# Binding a strand and a helix of an Imm1 family immunity protein

The surface covered by this 64-residue minibinder combines an exposed strand edge, a neighboring helix bearing both hydrophobic and charged side chains, and an arginine off to one side. It belongs to an Imm1 family immunity protein from Actinomycetes.

Target sequence: MLGVITNGNRAMIMAMDEPGDPGQHAVDPGAEGEEGGYRLGNGQVDRYDNSETVPLHVALDVVRELIDHGRRPATVAWHDDRG

Starting binder: SDDDNIIRITMYFDEEKHSKELMRKGLDFVEDVVEEFKDFPVSTEILISLDGSKLKIDIIIDLN

Computed backbone of the complex, before any changes:
Amino acid sequence: MLGVITNGNRAMIMAMDEPGDPGQHAVDPGAEGEEGGYRLGNGQVDRYDNSETVPLHVALDVVRELIDHGRRPATVAWHDDRG
Amino acid sequence: SDDDNIIRITMYFDEEKHSKELMRKGLDFVEDVVEEFKDFPVSTEILISLDGSKLKIDIIIDLN
Repeated sequence: MLGVITNGNRAMIMAMDEPGDPGQHAVDPGAEGEEGGYRLGNGQVDRYDNSETVPLHVALDVVRELIDHGRRPATVAWHDDRG
Repeated sequence: SDDDNIIRITMYFDEEKHSKELMRKGLDFVEDVVEEFKDFPVSTEILISLDGSKLKIDIIIDLN
């Protein structure tokens, strides 16, 4: 299961086995600063460090790769939120 | 007030029913929406979930 939330510029991407389980999120280790405007489904608006998100086009390419090939692209790094 | 100026688009896809090309076009539409409204003072919410064979895309544009 993959979820994507975007502010129009960058996106938070979460991958998990089941809804509500800890999983993994994509990271951009060299990115500095933070951005807001990440609107959740419940109307809450979050802020994330840019190192914990990716450019929007990168996030969409992750979704495309999963649709086309059933795998994540090798060029995107992930942080394991499970431990 | 709020509902009069809100555009809501919800797209559902299932690989058992829809081609991968159609699902990719759904994602291309997300990029088009972001680019179309990038320079306007609007609030845009985009949520994408992919769960097994099912893709859901939610787009909410608040023109207020």

The binder's second strand pairs with the target's strand edge, with backbone hydrogen bonds joining Ile46, Ile48 and loop residue Leu50 to target Thr6, Val4 and Leu2, respectively. The binder's first helix covers target Leu60, Val63 and Ile67 and forms salt bridges with target Arg64 and Asp68.

Nothing here is measured in a lab: the structures are predicted, and each effect is judged from the computed interface. Every candidate mutates the working design, the best binder so far, and replaces it only if predicted to be better.

## The helix face and the paired strand

The first candidate combines E31F and I46R. Binder Glu31 lies against target Leu60 and pairs with Arg64, while binder Ile46 rests on target Thr6. In this binder, the pair is predicted to reduce binding greatly. No reliable bound arrangement emerges, so contacts cannot explain the loss, though a charge near the target's hydrophobic side chains may be costly.

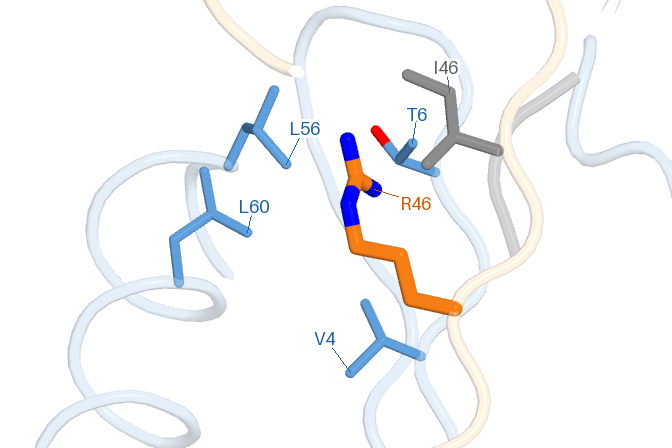
I46R, with the variant overlaid on the earlier pose, showing the old side chain in gray, the new one in orange, and target Val4, Thr6, Leu56 and Leu60 in blue. Throughout, dashed lines are the polar contacts of just the one model drawn; a bond that most other predictions lack is treated as absent in the text.

If we introduce E31V alone, replacing the same glutamate beside target Leu60 and Arg64, we can expect steady binding. Valine only grazes those two residues, which suggests that this salt bridge is dispensable.

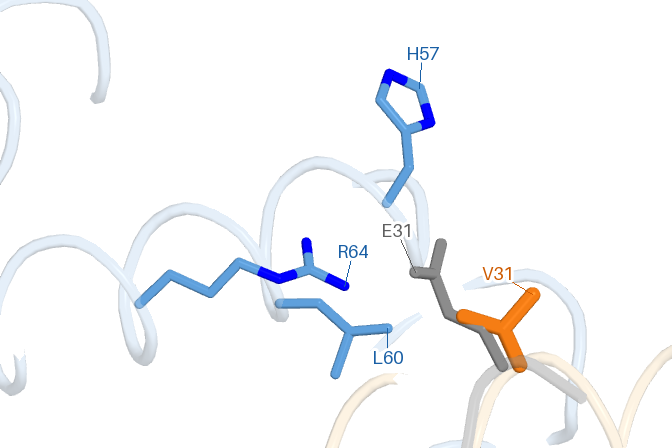
E31V beside target His57, Leu60 and Arg64.

S43N changes a serine that hydrogen-bonds to target Arg39, and L55M a third-strand leucine that skims target Val63 and Ile67. This variant is no different from the working design in predicted binding. Binder Asn43 keeps the hydrogen bond and leans on Arg39, and Met55 reaches target Ile67, but the added contact brings no evident gain.

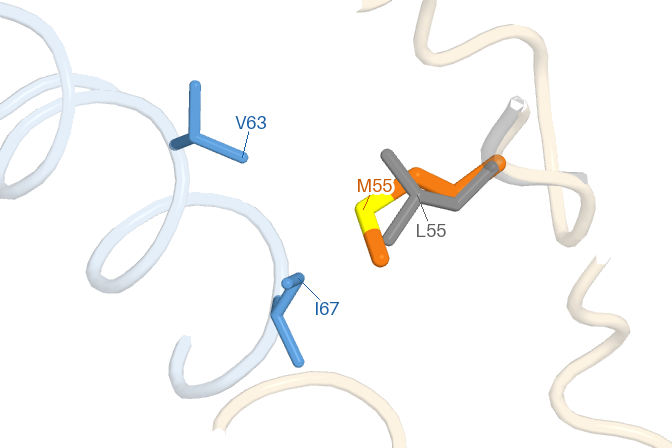
L55M near target Val63 and Ile67.

L50I alters the loop leucine that bonds to target Leu2 and touches Leu66. The variant's modelled engagement with the target likely remains steady. Isoleucine keeps both interactions and adds side-chain contact with Leu2, behaving as a conservative replacement.

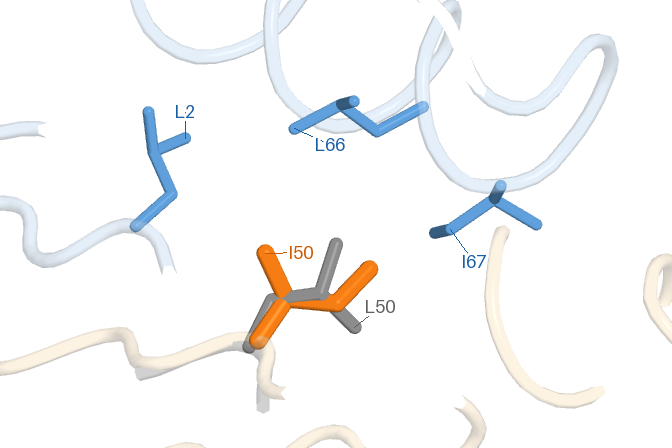
L50I among target Leu2, Leu66 and Ile67.

Next, E15L joins L55M. Binder Glu15, in a loop, only brushes target Ile67, as does binder Leu55. In this binder, the mutations do not alter predicted binding. Leu15 stays peripheral, Met55 again meets Ile67, and binder Lys20 settles against target Asp68. Extra hydrophobic surface here seems to add little.

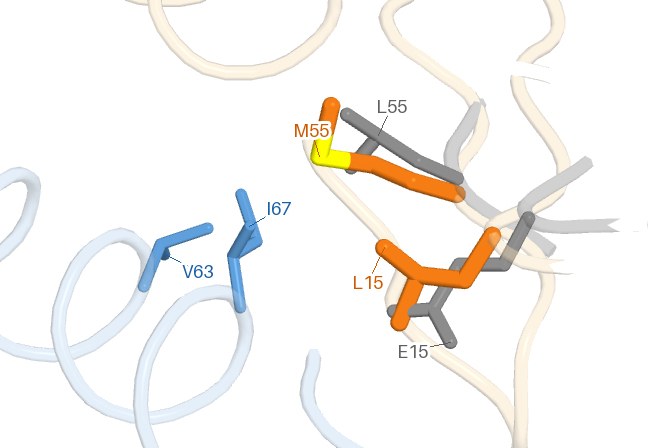
L55M and E15L with target Val63 and Ile67.

T44V and E45K change strand neighbors near target Arg39, which the threonine skims and the glutamate lies against. If we introduce both, the prediction is unchanged binding. Binder Val44 gains a backbone bond to target Gly8, Lys45 contacts target Gly37 and Arg39, and binder Ile60 also meets Arg39. Binder Ser43 loses its bond to that arginine, perhaps offsetting the gains.

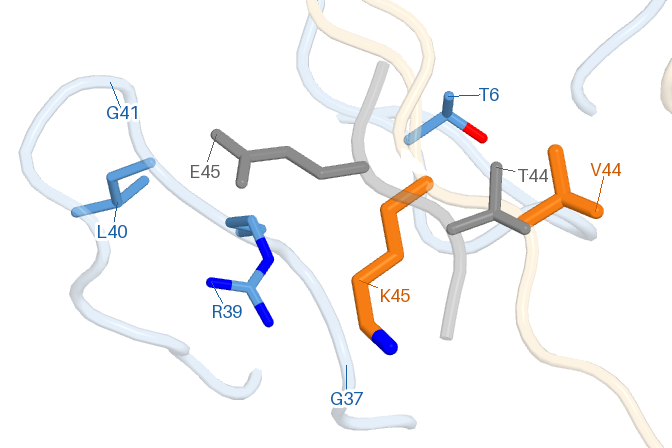
E45K and T44V near target Thr6, Gly37, Arg39, Leu40 and Gly41.

K20M replaces a helix lysine that hydrogen-bonds to the backbone of target Ile67 and Asp68, while E45Y replaces the glutamate against target Arg39. This variant is predicted to be a far weaker binder than the working design, and it cannot be placed on the target with confidence. Losing the lysine's hold on the helix end or adding a bulky ring could be responsible.

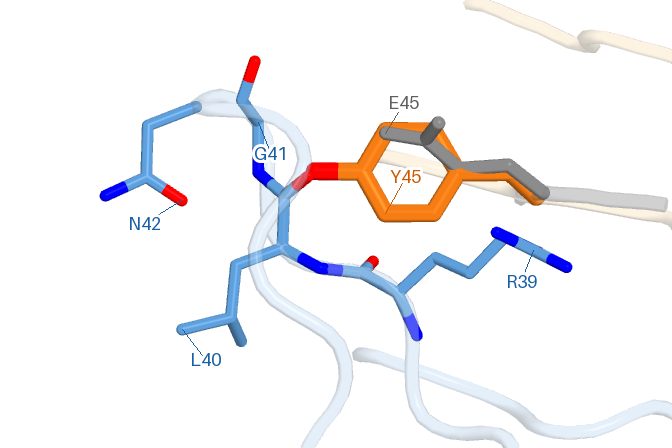
E45Y, with the variant overlaid on the earlier pose, near target Arg39, Leu40, Gly41 and Asn42.

## Around the target's N-terminus

The working design is still the starting sequence. L50N puts a polar amide where leucine bonds to target Leu2 and touches Leu66. The variant's predicted engagement with the target intensifies greatly, and it becomes the working design.

Binder Asn50 now rests against target Met1 and hydrogen-bonds to its backbone, and the strand pairing slides by two residues. Binder Ile48 takes over target Leu2, Thr44 pairs with target Thr6, and Val42 pairs with target Gly8, while Ser43 loses its bond to target Arg39. Asparagine probably suits the exposed chain end better than the hydrophobic spot by Leu66, favoring an alignment with a longer run of backbone pairing.

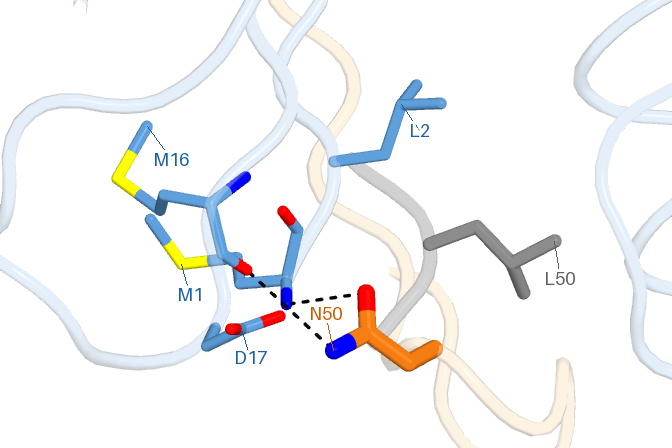
L50N, with the old binder overlaid on the new pose, beside target Met1, Leu2, Met16 and Asp17.

D51E and G52V continue along the loop, where the aspartate grazes target Leu66 and Gly70, and the glycine grazes Leu66 and Ile67. In this binder, they leave predicted binding unchanged. Binder Glu51 finds no lasting partner, Val52 covers target Leu66 and Ile67, and Asn50 adds a bond to the backbone of target Asp17. Binder Lys20 loses its bond to target Asp68, possibly cancelling the benefit.

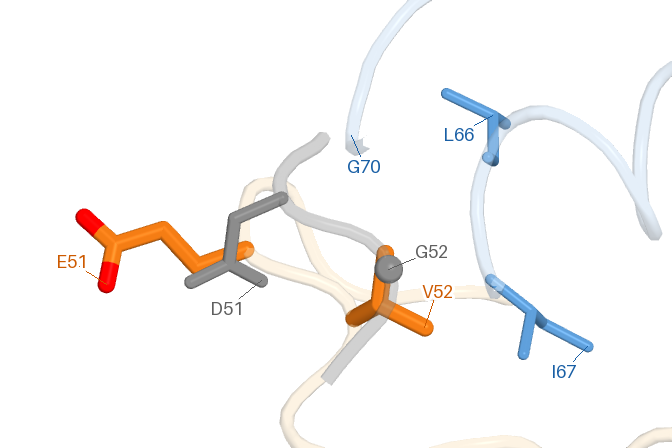
G52V and D51E near target Leu66, Ile67 and Gly70.

E45S shortens a residue now only skimming target Val4, Ile5 and Gly41. Alongside it, I48P replaces the isoleucine that pairs with target Leu2 and nestles against Leu2 and Leu66. If we introduce both, we can expect much looser binding. Binder Ser45 remains marginal, Pro48 touches target Met1 instead, Asn50 loses its hold on Met1, and Lys20 loses its bond to target Ile67. Proline, which lacks the backbone NH used in strand pairing, is the likelier cause, although it is not tested alone.

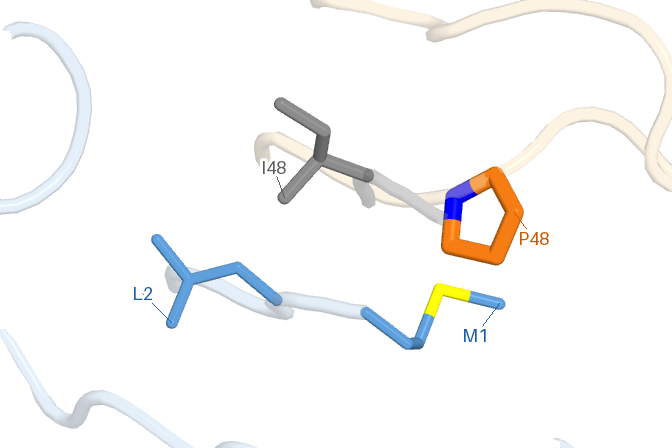
I48P, with the old binder overlaid on the new pose, beside target Met1 and Leu2.

## Along the binder's first helix and second strand

L22E changes a helix residue with no lasting target contact, and T44S trims the threonine that bonds to and rests on target Thr6. This variant is a stronger predicted binder than the working design, so both mutations carry forward. Binder Glu22 stays off the interface, Ser44 keeps only the backbone pairing, and Ile48 gains target Val63. Meanwhile, binder Lys20 loses its bond to target Ile67, and binder Val34 and Ile46 lose side-chain contact with target Leu56 and Val4, respectively. These contacts do not explain the gain, and neither mutation can take sole credit.

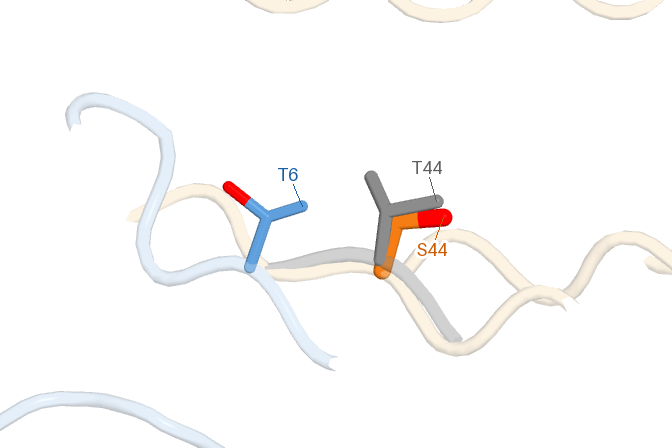
T44S opposite target Thr6.

S43E and L47A alter two lightly engaged strand residues: the serine sits near target Thr6, Gly37 and Arg39, and the leucine near target Met1, Leu2 and Gly3. The variant's modelled engagement likely fades. Binder Glu43 contacts target Gly37 and forms a salt bridge with Arg39, and binder Val34 regains target Leu56. However, binder Ile60 loses Arg39, and Ala47 only skims the target strand. The new charge pair may simply displace another contact, or the leucine may help support the binder's strand.

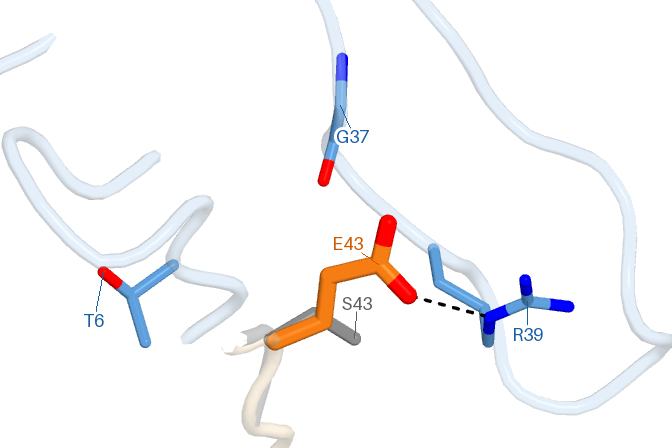
S43E with target Thr6, Gly37 and Arg39.

D28L removes a helix salt bridge to target Arg64, and N50Y replaces the amide now bonded to the backbone of target Met1 and Met16. In this binder, the pair reduces predicted binding. Binder Leu28 makes no lasting contact, while Tyr50 pairs with target Leu2 and lies on Leu66 and Ile67. The strand slips back, returning binder Ile46 to target Thr6 and breaking the pairings of binder Val42 and Ser44. Like leucine and isoleucine, tyrosine at position 50 seems to favor the hydrophobic patch and the original alignment, though the lost salt bridge may also matter.

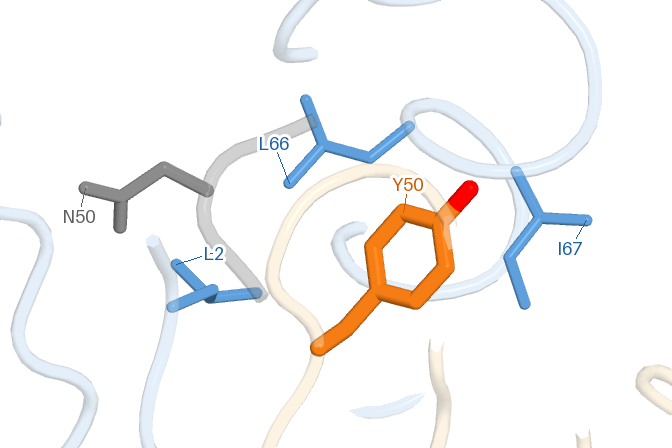
N50Y, with the old binder overlaid on the new pose, near target Leu2, Leu66 and Ile67.

## The binder's loops and sheet

D2N and F37Y change loop residues that have no steady partner on the target. If we introduce them, predicted binding holds level. Neither new side chain engages the target, which probably explains the lack of effect.

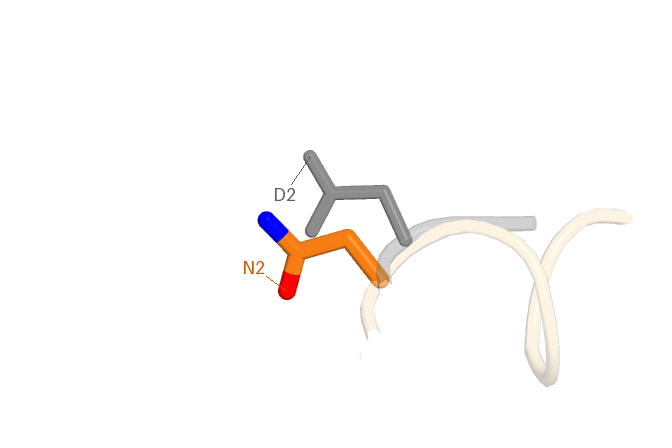
D2N, with no target residue close enough to draw.

I60T puts a smaller, polar residue where the third strand leans on target Arg39. This variant is predicted to bind about as well as the working design. Threonine keeps the contact, so the full bulk of isoleucine appears unnecessary.

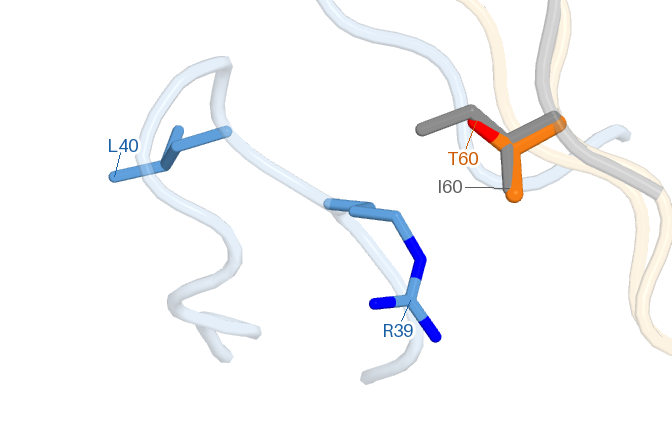
I60T beside target Arg39 and Leu40.

The same I60T mutation beside target Arg39 now accompanies E16K, at a loop position off the interface. The variant's computed engagement likely stays the same. Binder Thr60 again meets Arg39, and Lys16 finds no partner, suggesting that the charge reversal is too remote to matter.

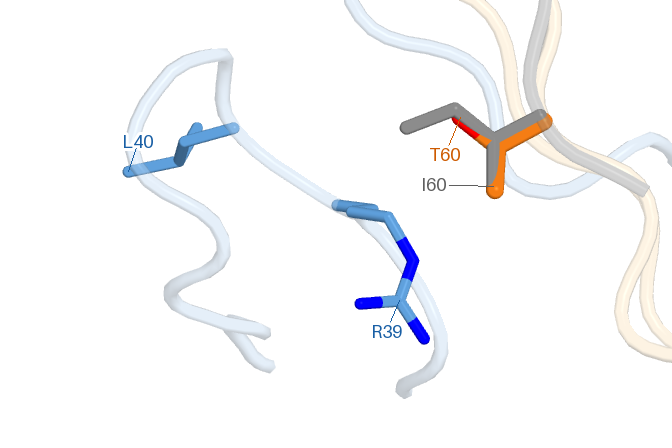
I60T in this candidate, with target Arg39 and Leu40.

V42A and I46M alter residues whose backbones pair with target Gly8 and Val4, respectively; the isoleucine also touches target Val63. In this binder, the combination weakens predicted binding. Binder Met46 keeps its pairing but lies against target Val4 and Leu60, Ala42 loses its backbone bond, and Ile48 also leaves target Val63. Binder Lys20 regains its bond to target Ile67, and Val34 its contact with target Leu56. A loosened strand end and poorer coverage of Val63 may outweigh those gains.

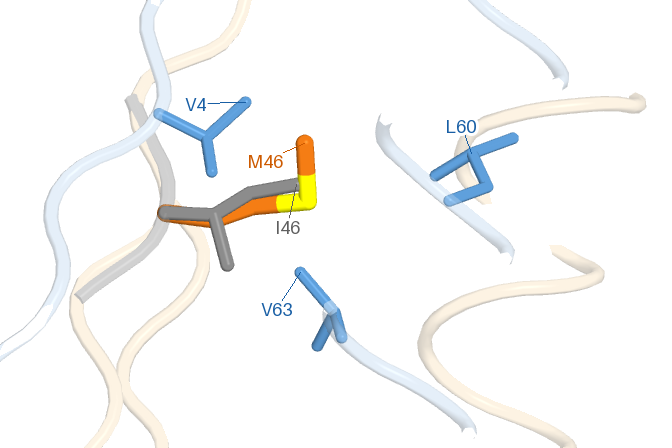
I46M among target Val4, Leu60 and Val63.

## The interface as a whole

The best design carries L22E, T44S and L50N, and its predicted binding is far better than that of the starting binder, with a confidently modelled interface.

Final binder: SDDDNIIRITMYFDEEKHSKEEMRKGLDFVEDVVEEFKDFPVSSEILISNDGSKLKIDIIIDLN

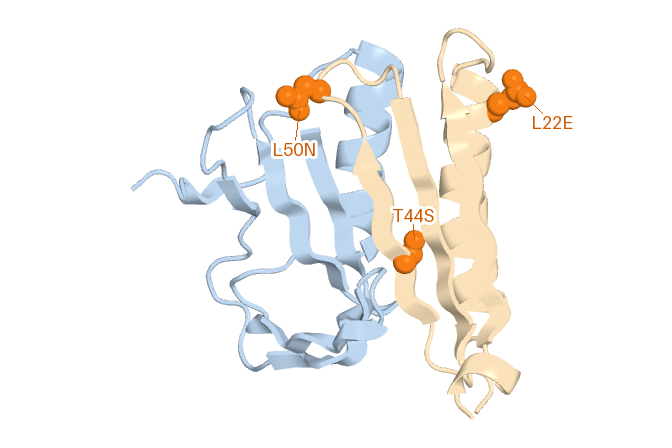
The final complex, with the target in pale blue, the binder in pale orange, and the side chains changed by L22E, T44S and L50N as orange spheres.

The predictions favor a binder strand whose positions 42, 44, 46 and 48 pair with target Gly8, Thr6, Val4 and Leu2. Valine suits 42, a small hydroxyl side chain suits 44, and isoleucines at 46 and 48 together cover target Leu2, Val63 and Leu66. The clearest preference is for asparagine at 50, bonding to the target backbone at Met1 and Met16.

On the binder's helix, the favored design places hydrophobic Met23 and Leu27 over the patch around target Val63 and Ile67. Basic Lys20 and Arg24 face target Asp68, and acidic Asp28 and Glu31 face target Arg64, although position 31 also accepts valine. Either isoleucine or threonine serves at binder position 60, against target Arg39.

The predictions argue against large hydrophobic residues at 50 and, on evidence from paired mutations only, against proline in the pairing strand, arginine at 46, or trimming 42 while lengthening 46. On this surface, they reward well-aligned backbone pairing more than an extra side-chain contact.